The target was a DUF3572 domain-containing protein from an unclassified Loktanella.

Target sequence: MTPEYAEIIALQALAHVVADQDLSAAFMGPNGLSAGDMRAGATDPAFLAALLEFLCQRDDWVMAFCDAHGHAYEVPMQARYSLPGNEEVSWT

Starting nanobody, numbered sequentially along the chain: QVQLQESGGGLVQAGGSLRLSCVASGRIDSITLMVWFRQAPGKERKFVAAIWRTNTAYAESVKGRFTISRDNAKNTVHLQMNSLKPEDTAVYYCHSVDFEYLLHYWGKGTQVTVSS

The predicted pose of the binder on its target:
Amino acid sequence: MTPEYAEIIALQALAHVVADQDLSAAFMGPNGLSAGDMRAGATDPAFLAALLEFLCQRDDWVMAFCDAHGHAYEVPMQARYSLPGNEEVSWT
Amino acid sequence: QVQLQESGGGLVQAGGSLRLSCVASGRIDSITLMVWFRQAPGKERKFVAAIWRTNTAYAESVKGRFTISRDNAKNTVHLQMNSLKPEDTAVYYCHSVDFEYLLHYWGKGTQVTVSS
């Protein structure tokens, strides 16, 4: 997956998290984030990578996102490792 | 309240082309994500294509056949669909996310039918 494609997936994930009261509380509360931080995060690759990492912590969160946005379930994980600044050396 | 209005759908023979348009009642700018989805009868809604600034993403099933583009001056996003197949038959929805206000908007959809 290209970094450009991964950015778009991460933006959809950000929008998904913000629209869900339980997800937004679970992400924003422990990290001390404001709504302003979420808006600024849309242009921050490290923030987007952290958001995808958060979403991927639970399979039910990943499945809900993918079902709502019409993606295969492996897509958020692939995007997480394709973003600049959170790249990991791995295969398969 | 922002409204999205899709147009350009219709009936077309396999191998043909259609160009979908999505016009927003509000401003589309560099912090607006625009997405096309489609939903076939009895199926789940599926991602088709998205545009963010100059970056684009395509579902594998449409890559190389569909092109998304944006005209910010007209608050319009286009989906050029070439080499259409019967499997492309669906209602196509336009969706926008405004990251300045963190708001989502959906269009009502436009029907695309590809006959063999």
């Amino acid at each position: 997956m290209t970094p450009e494609y991964a950015e778009i997936i991460a933006l959809q994930a950000l929008a998904h998290v913000v629209a869900d009261q339980d997800l937004s509380a679970a992400f924003m509360g422990p990290n001390g984030l404001s709504a302003g931080d979420m808006r600024a995060g849309a242009t921050d690759p490290a923030f987007l990578a952290a958001l995808l990492e958060f979403l991927c912590q639970r399979d039910d969160w990943v499945m809900a996102f993918c079902d709502a946005h019409g993606h295969a379930y492996e897509v958020p994980m692939q995007a997480r490792y394709s973003l600049p600044g959170n790249e990991e050396v791995s295969w398969t | 309240q922002v409204q999205l209005q899709e147009s350009g759908g219709g009936l077309v023979q396999a191998g043909g082309s259609l160009r979908l348009s999505c016009v927003a009642s509000g401003r589309i700018d560099s912090i607006t994500l625009m997405v096309w989805f489609r939903q076939a009868p009895g199926k789940e809604r599926k991602f088709v294509a998205a545009i963010w600034r100059t970056n684009t993403a395509y579902a594998e099933s449409v890559k190389g056949r569909f092109t998304i583009s944006r005209d910010n001056a007209k608050n319009t996003v286009h989906l050029q669909m070439n080499s259409l197949k019967p499997e492309d038959t669906a209602v196509y929805y336009c969706h926008s996310v405004d990251f300045e206000y963190l708001l989502h908007y959906w269009g009502k959809g436009t029907q695309v039918t590809v006959s063999s």

Every structure and binding outcome described here came from computational prediction, not from measurement.

The first design, N55K/A57G, was predicted to boost binding. In the binder's CDR2, Asn55 had hydrogen-bonded to target Glu7, whereas Lys55 formed a salt bridge with it and lay against Glu4, a plausible match for this acidic patch. Gly57 gave up most of alanine's contact with target Tyr5 and Ile8. Their separate effects were unclear, and both changes entered the parent sequence.

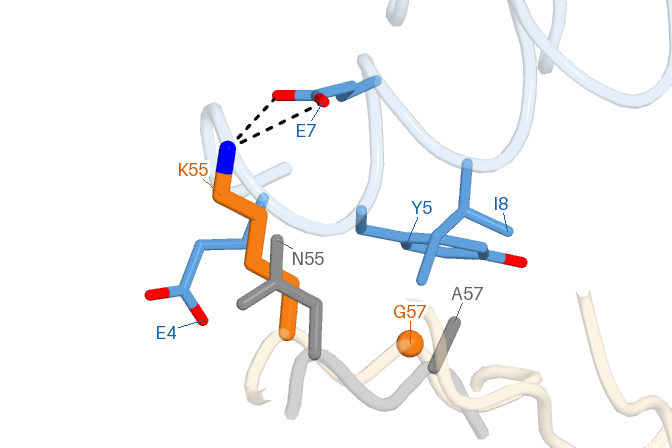
N55K/A57G beside target Glu4, Tyr5, Glu7 and Ile8, with old side chains in gray, new ones in orange and target residues in blue. Throughout, dashed lines are the polar contacts of just the one model drawn; the text counts only contacts that most of the models share.

G57S scored far below the parent sequence. Serine rested against target Tyr5 and Ile8, which glycine had only grazed, while binder Lys46 lost contact with target Gly70. Burying a polar hydroxyl there may have been costly, though the contacts gave no clear explanation.

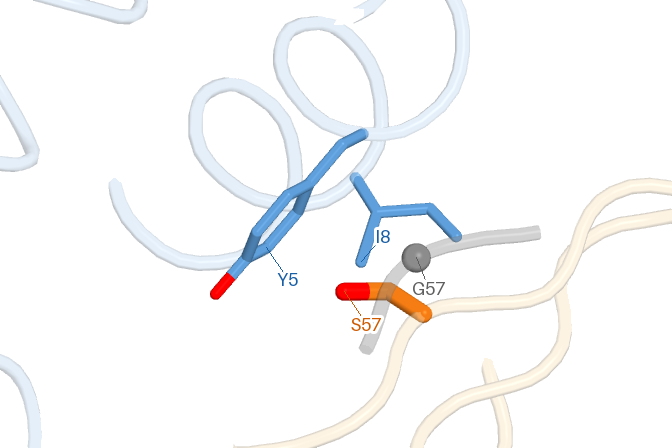
G57S with target Tyr5 and Ile8.

In CDR3, F99L/L102Y was expected to hurt. Binder Phe99 had spanned target Leu11, Leu14, Ala15 and Ala42, but leucine reached only Leu11. Tyr102 touched target Leu14, Ala15 and Val18, giving up leucine's contact with Arg39. Poorer coverage of the hydrophobic patch from position 99 was one possible cause.

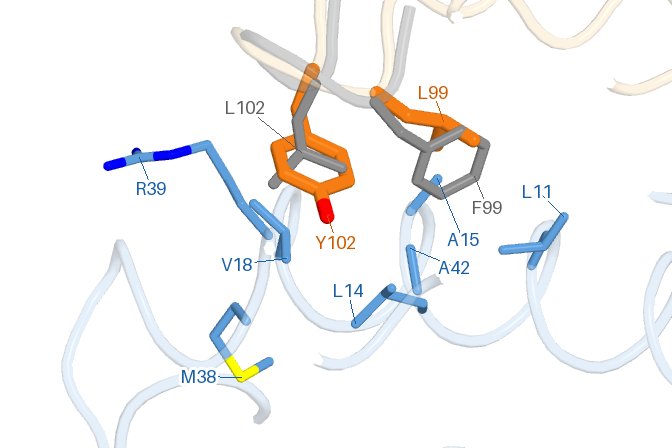
F99L/L102Y among target Leu11, Leu14, Ala15, Val18, Met38, Arg39 and Ala42.

I31R, in CDR1, ranked better and joined the parent sequence. Isoleucine had made no lasting contact, while the longer arginine reached the backbone of target Arg39 and formed a hydrogen bond. That added anchor probably accounted for the gain.

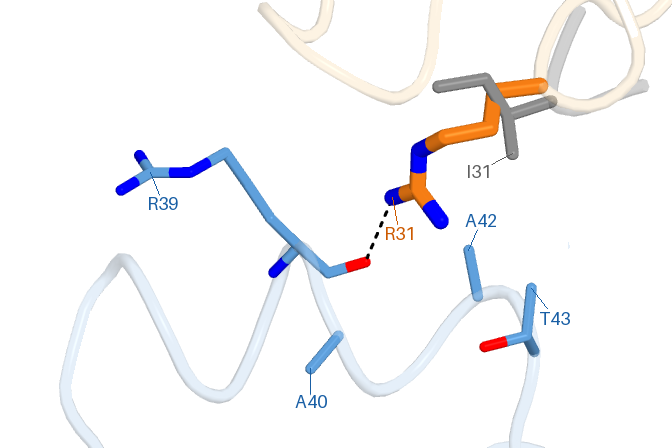
I31R near target Arg39, Ala40, Ala42 and Thr43.

At the same position, R31P was predicted to diminish binding. Proline, with no hydrogen-bond donor, lost the link to the target's Arg39 backbone and made no stable contact in its place.

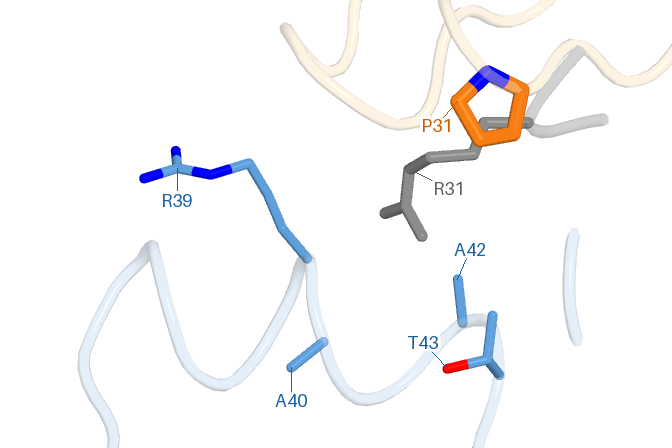
R31P near target Arg39, Ala40, Ala42 and Thr43.

Y58I/F99A ranked far worse, and the binder could no longer be placed reliably on the target. Tyr58 in CDR2 had only brushed target Tyr5, whereas Phe99 had covered the hydrophobic patch around target Leu11 and Leu14. Losing the Phe99 ring seemed the likelier cause, but this design did not isolate it.

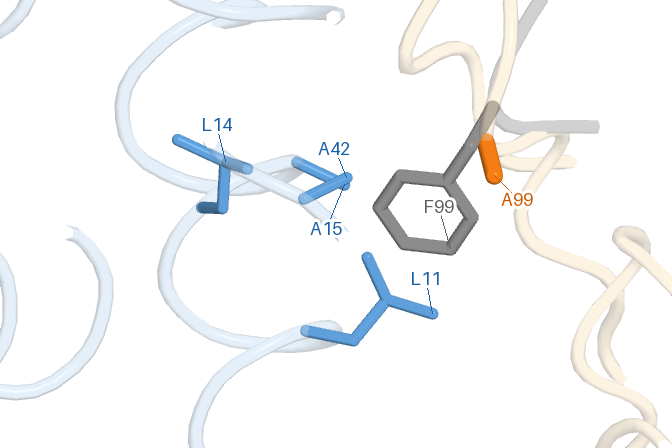
F99A with target Leu11, Leu14, Ala15 and Ala42.

The pair R53F/L102D was expected to hurt badly. In CDR2, Phe53 lost arginine's faint contact with target Thr43. Asp102 still met target Val18, setting a charge against a nonpolar side chain, which is usually unfavorable. The hydrogen bonds from binder Arg31 and Trp52 also disappeared, and either change could have been responsible.

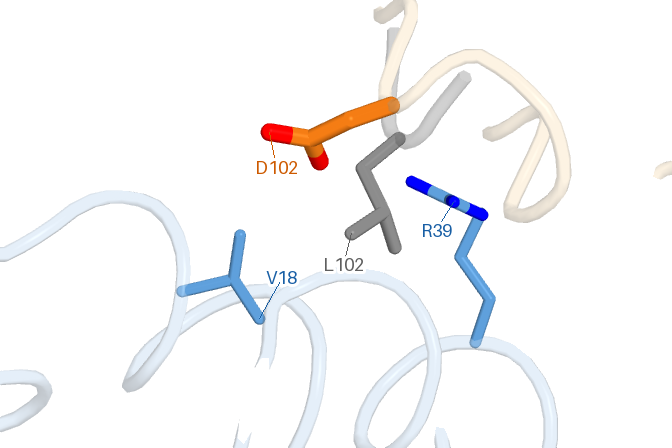
L102D beside target Val18 and Arg39.

A50N, in CDR2, scored far below the parent sequence. Alanine's methyl group had sat against target Ile8, and with asparagine no dependable binding arrangement emerged. The space was probably too tight for a larger, polar side chain.

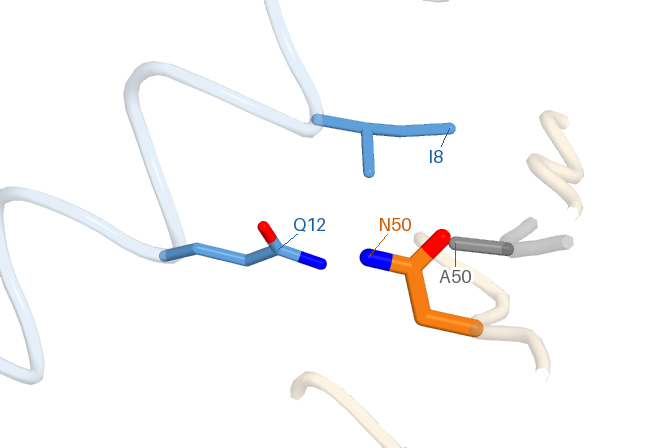
A50N with target Ile8 and Gln12.

The CDR1 design R31K/L33F was predicted to diminish binding sharply. Phe33 extended leucine's contact with target Ile8 to Leu11 and Gln12, but Lys31 did not keep the hydrogen bond to target Arg39. Binder Trp52 also lost its hold on target Glu7 and Ile8. The extra contacts apparently did not make up for those disturbed.

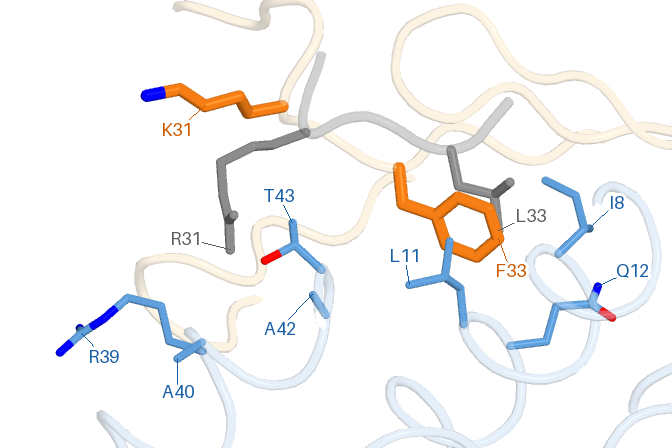
R31K/L33F with target Ile8, Leu11, Gln12, Arg39, Ala40, Ala42 and Thr43.

With G57F, the design ranked far worse. The ring pressed against target Tyr5 and Ile8, which glycine had hardly reached, while binder Phe47 and Leu33 lost their respective contacts with those same residues. This suggested that the bulky newcomer displaced its neighbors.

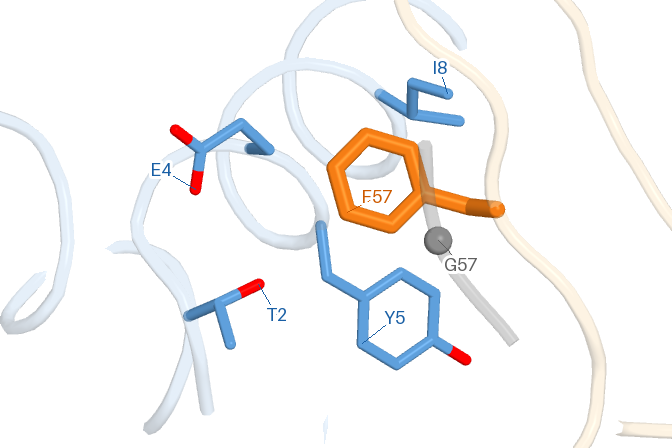
G57F beside target Thr2, Glu4, Tyr5 and Ile8.

A59V, in CDR2, scored about level with the parent sequence and was not kept. Both alanine and valine only skimmed target Tyr5, so the extra bulk seemed to have little to act on.

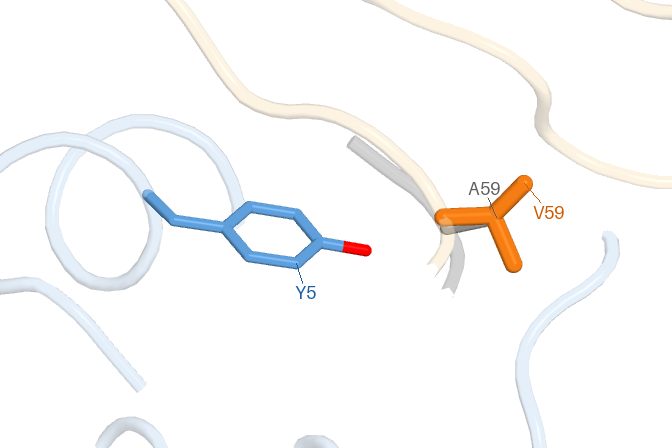
A59V with target Tyr5.

R53K/F99L was expected to hurt considerably. Lys53 preserved the positive charge and the marginal contact with target Thr43, while Leu99 again touched only Leu11 of the target's hydrophobic patch. The hydrogen bonds from binder Arg31 and Trp52 vanished too. Suspicion fell once more on the loss of Phe99, although R53K could not be cleared.

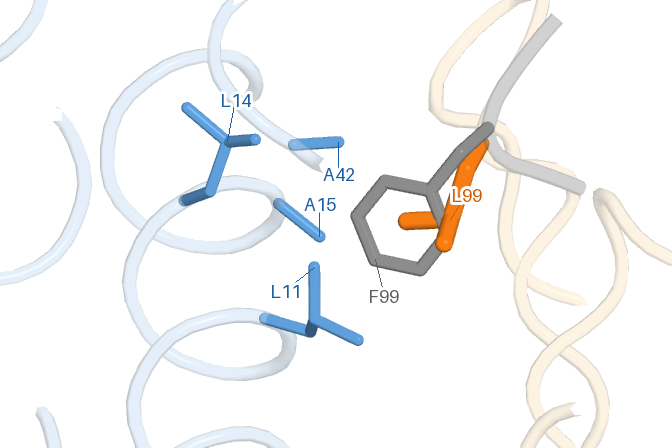
F99L with target Leu11, Leu14, Ala15 and Ala42.

A50R/E100V ranked far worse and yielded no trustworthy model of the complex. Glu100 in CDR3 had made only glancing contact with target Arg39, whereas Ala50 had sat directly against target Ile8. Crowding by the long, charged arginine would fit the A50N result, though removing a negative charge near Arg39 may have contributed.

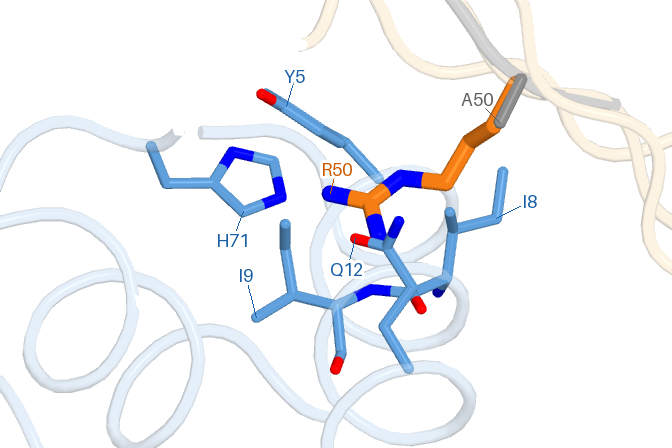
A50R laid onto the earlier design's pose, with target Tyr5, Ile8, Ile9, Gln12 and His71.

L102F was predicted to boost binding and was carried into the parent sequence. Where leucine had touched only target Val18, this CDR3 phenylalanine also reached Leu14, Ala15, Met38 and Arg39. Its broad ring probably filled the largely nonpolar surface more completely. A close approach between like charges, binder Glu44 and target Asp67, also went away. The similar tyrosine had been tried only alongside F99L, which may have masked any benefit.

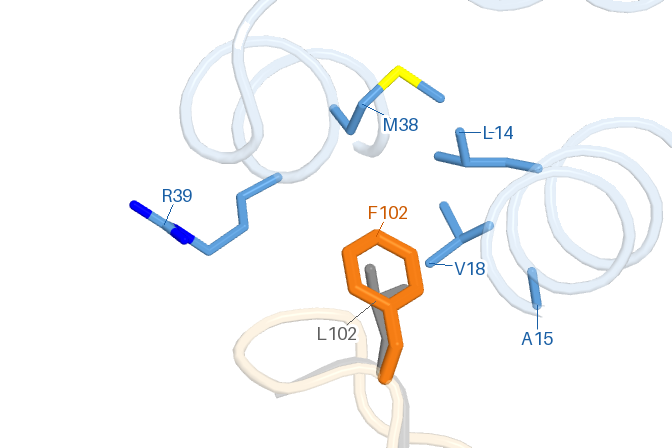
L102F among target Leu14, Ala15, Val18, Met38 and Arg39.

Y58V was expected neither to help nor to hurt, and the parent sequence kept its tyrosine. Either residue scarcely reached target Tyr5. This tolerance for a branched side chain strengthened the inference that F99A had been the main problem in Y58I/F99A.

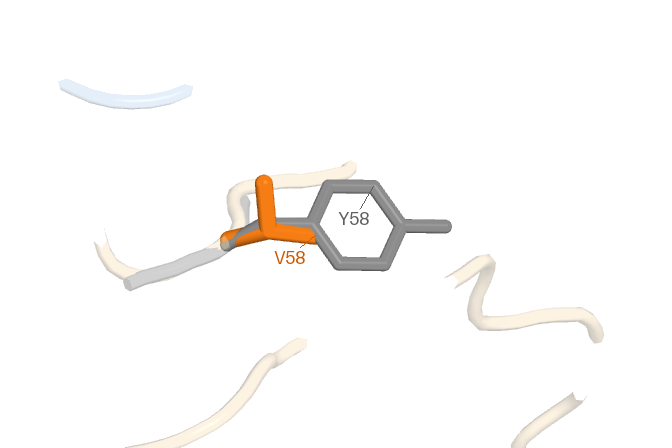
Y58V, with no target residue close enough to be drawn.

A50Y scored far below the parent sequence. Tyrosine touched target Glu4 as well as Ile8, but the binder shifted, losing the Arg31 hydrogen bond and the contacts of framework Phe37 and Lys46 with target His69 and Gly70. The ring apparently could not fit without moving the binder.

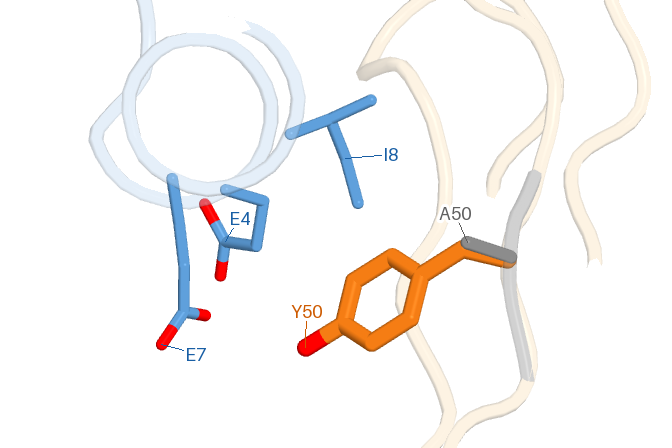
A50Y with target Glu4, Glu7 and Ile8, the old binder laid onto the new pose.

Y58H left the ranking essentially unchanged and was not adopted. Histidine, like tyrosine, stayed at the fringe of target Tyr5, another sign that this side chain contributed little.

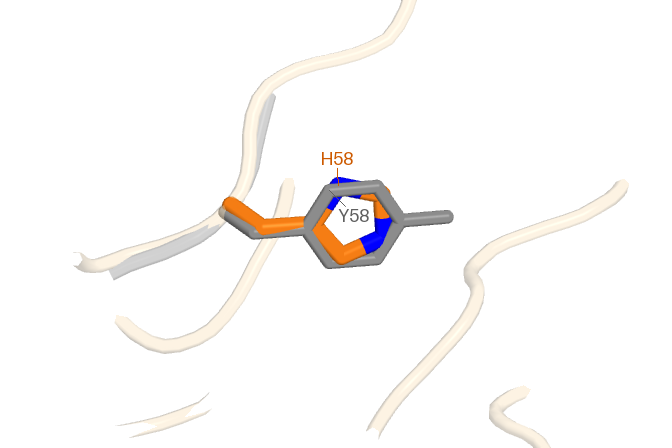
Y58H, with no target residue near enough to appear.

G57A, a return to the starting residue, scored about the same as the parent sequence, so glycine stayed. Alanine regained contact with target Tyr5 and Ile8, and the backbone of binder Tyr58 hydrogen-bonded to Tyr5, but binder Phe47 and Ala50 lost contacts. This even trade suggested that N55K had driven the first gain, although other positions had changed since.

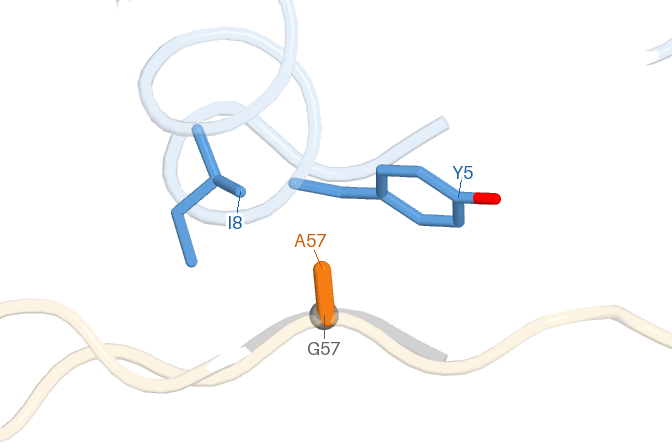
G57A with target Tyr5 and Ile8.

W52F, in CDR2, was predicted to leave binding much as it was, and was not retained. Phenylalanine kept the contact with target Leu11 but lost tryptophan's contact with Ile8 and hydrogen bond to Glu7. An aromatic ring against Leu11 may have been enough, so the loss of that bond in earlier designs probably did not explain their decline by itself.

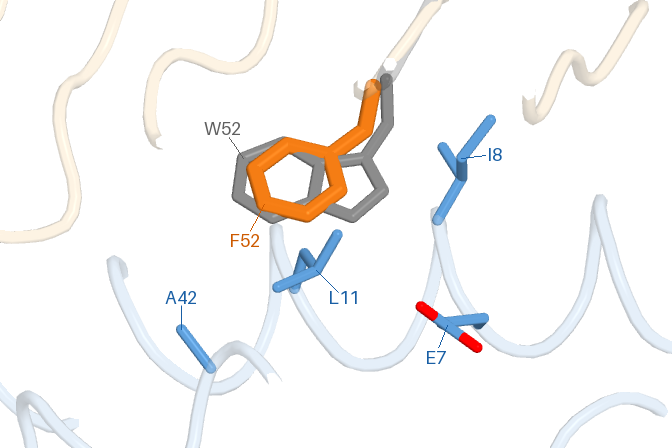
W52F beside target Glu7, Ile8, Leu11 and Ala42.

The best design overall carried I31R/N55K/A57G/L102F. It ranked far better than the starting nanobody, and its interface was predicted with confidence.

Final sequence: QVQLQESGGGLVQAGGSLRLSCVASGRIDSRTLMVWFRQAPGKERKFVAAIWRTKTGYAESVKGRFTISRDNAKNTVHLQMNSLKPEDTAVYYCHSVDFEYFLHYWGKGTQVTVSS

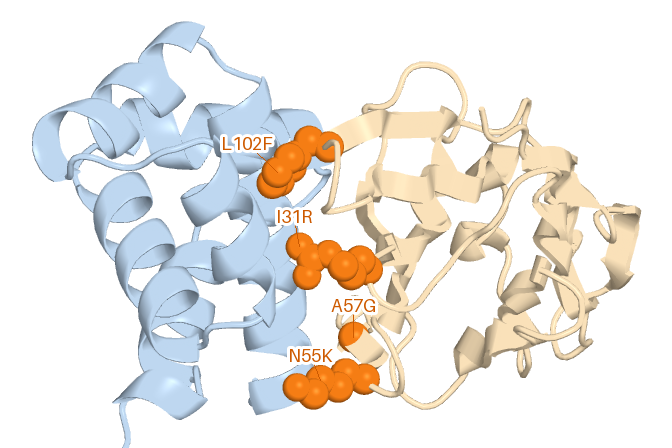
The final complex, with the target in pale blue, the binder in pale orange and the I31R/N55K/A57G/L102F side chains as orange spheres.

Against this target, the predictions favored aromatic coverage of the nonpolar helical surface, supported by polar anchors. Binder Phe99 and Phe102 together covered target Leu11, Leu14, Ala15, Val18, Met38 and Ala42, while either tryptophan or phenylalanine served at position 52. Arginine at binder position 31 reached the target's Arg39 backbone, and lysine at 55 paired with target Glu7. Binder Leu33 lay against target Ile8, and framework Phe37, Lys46 and Phe47, never varied, met the target from His69 to His71.

The predictions also favored small residues facing target Ile8: alanine at binder position 50, and glycine or alanine at 57. Positions 58 and 59 tolerated the single changes tried. The things to avoid were larger or polar side chains at 50 and 57, giving up Arg31 and, judging only from paired changes, shrinking Phe99 or placing a negative charge at 102.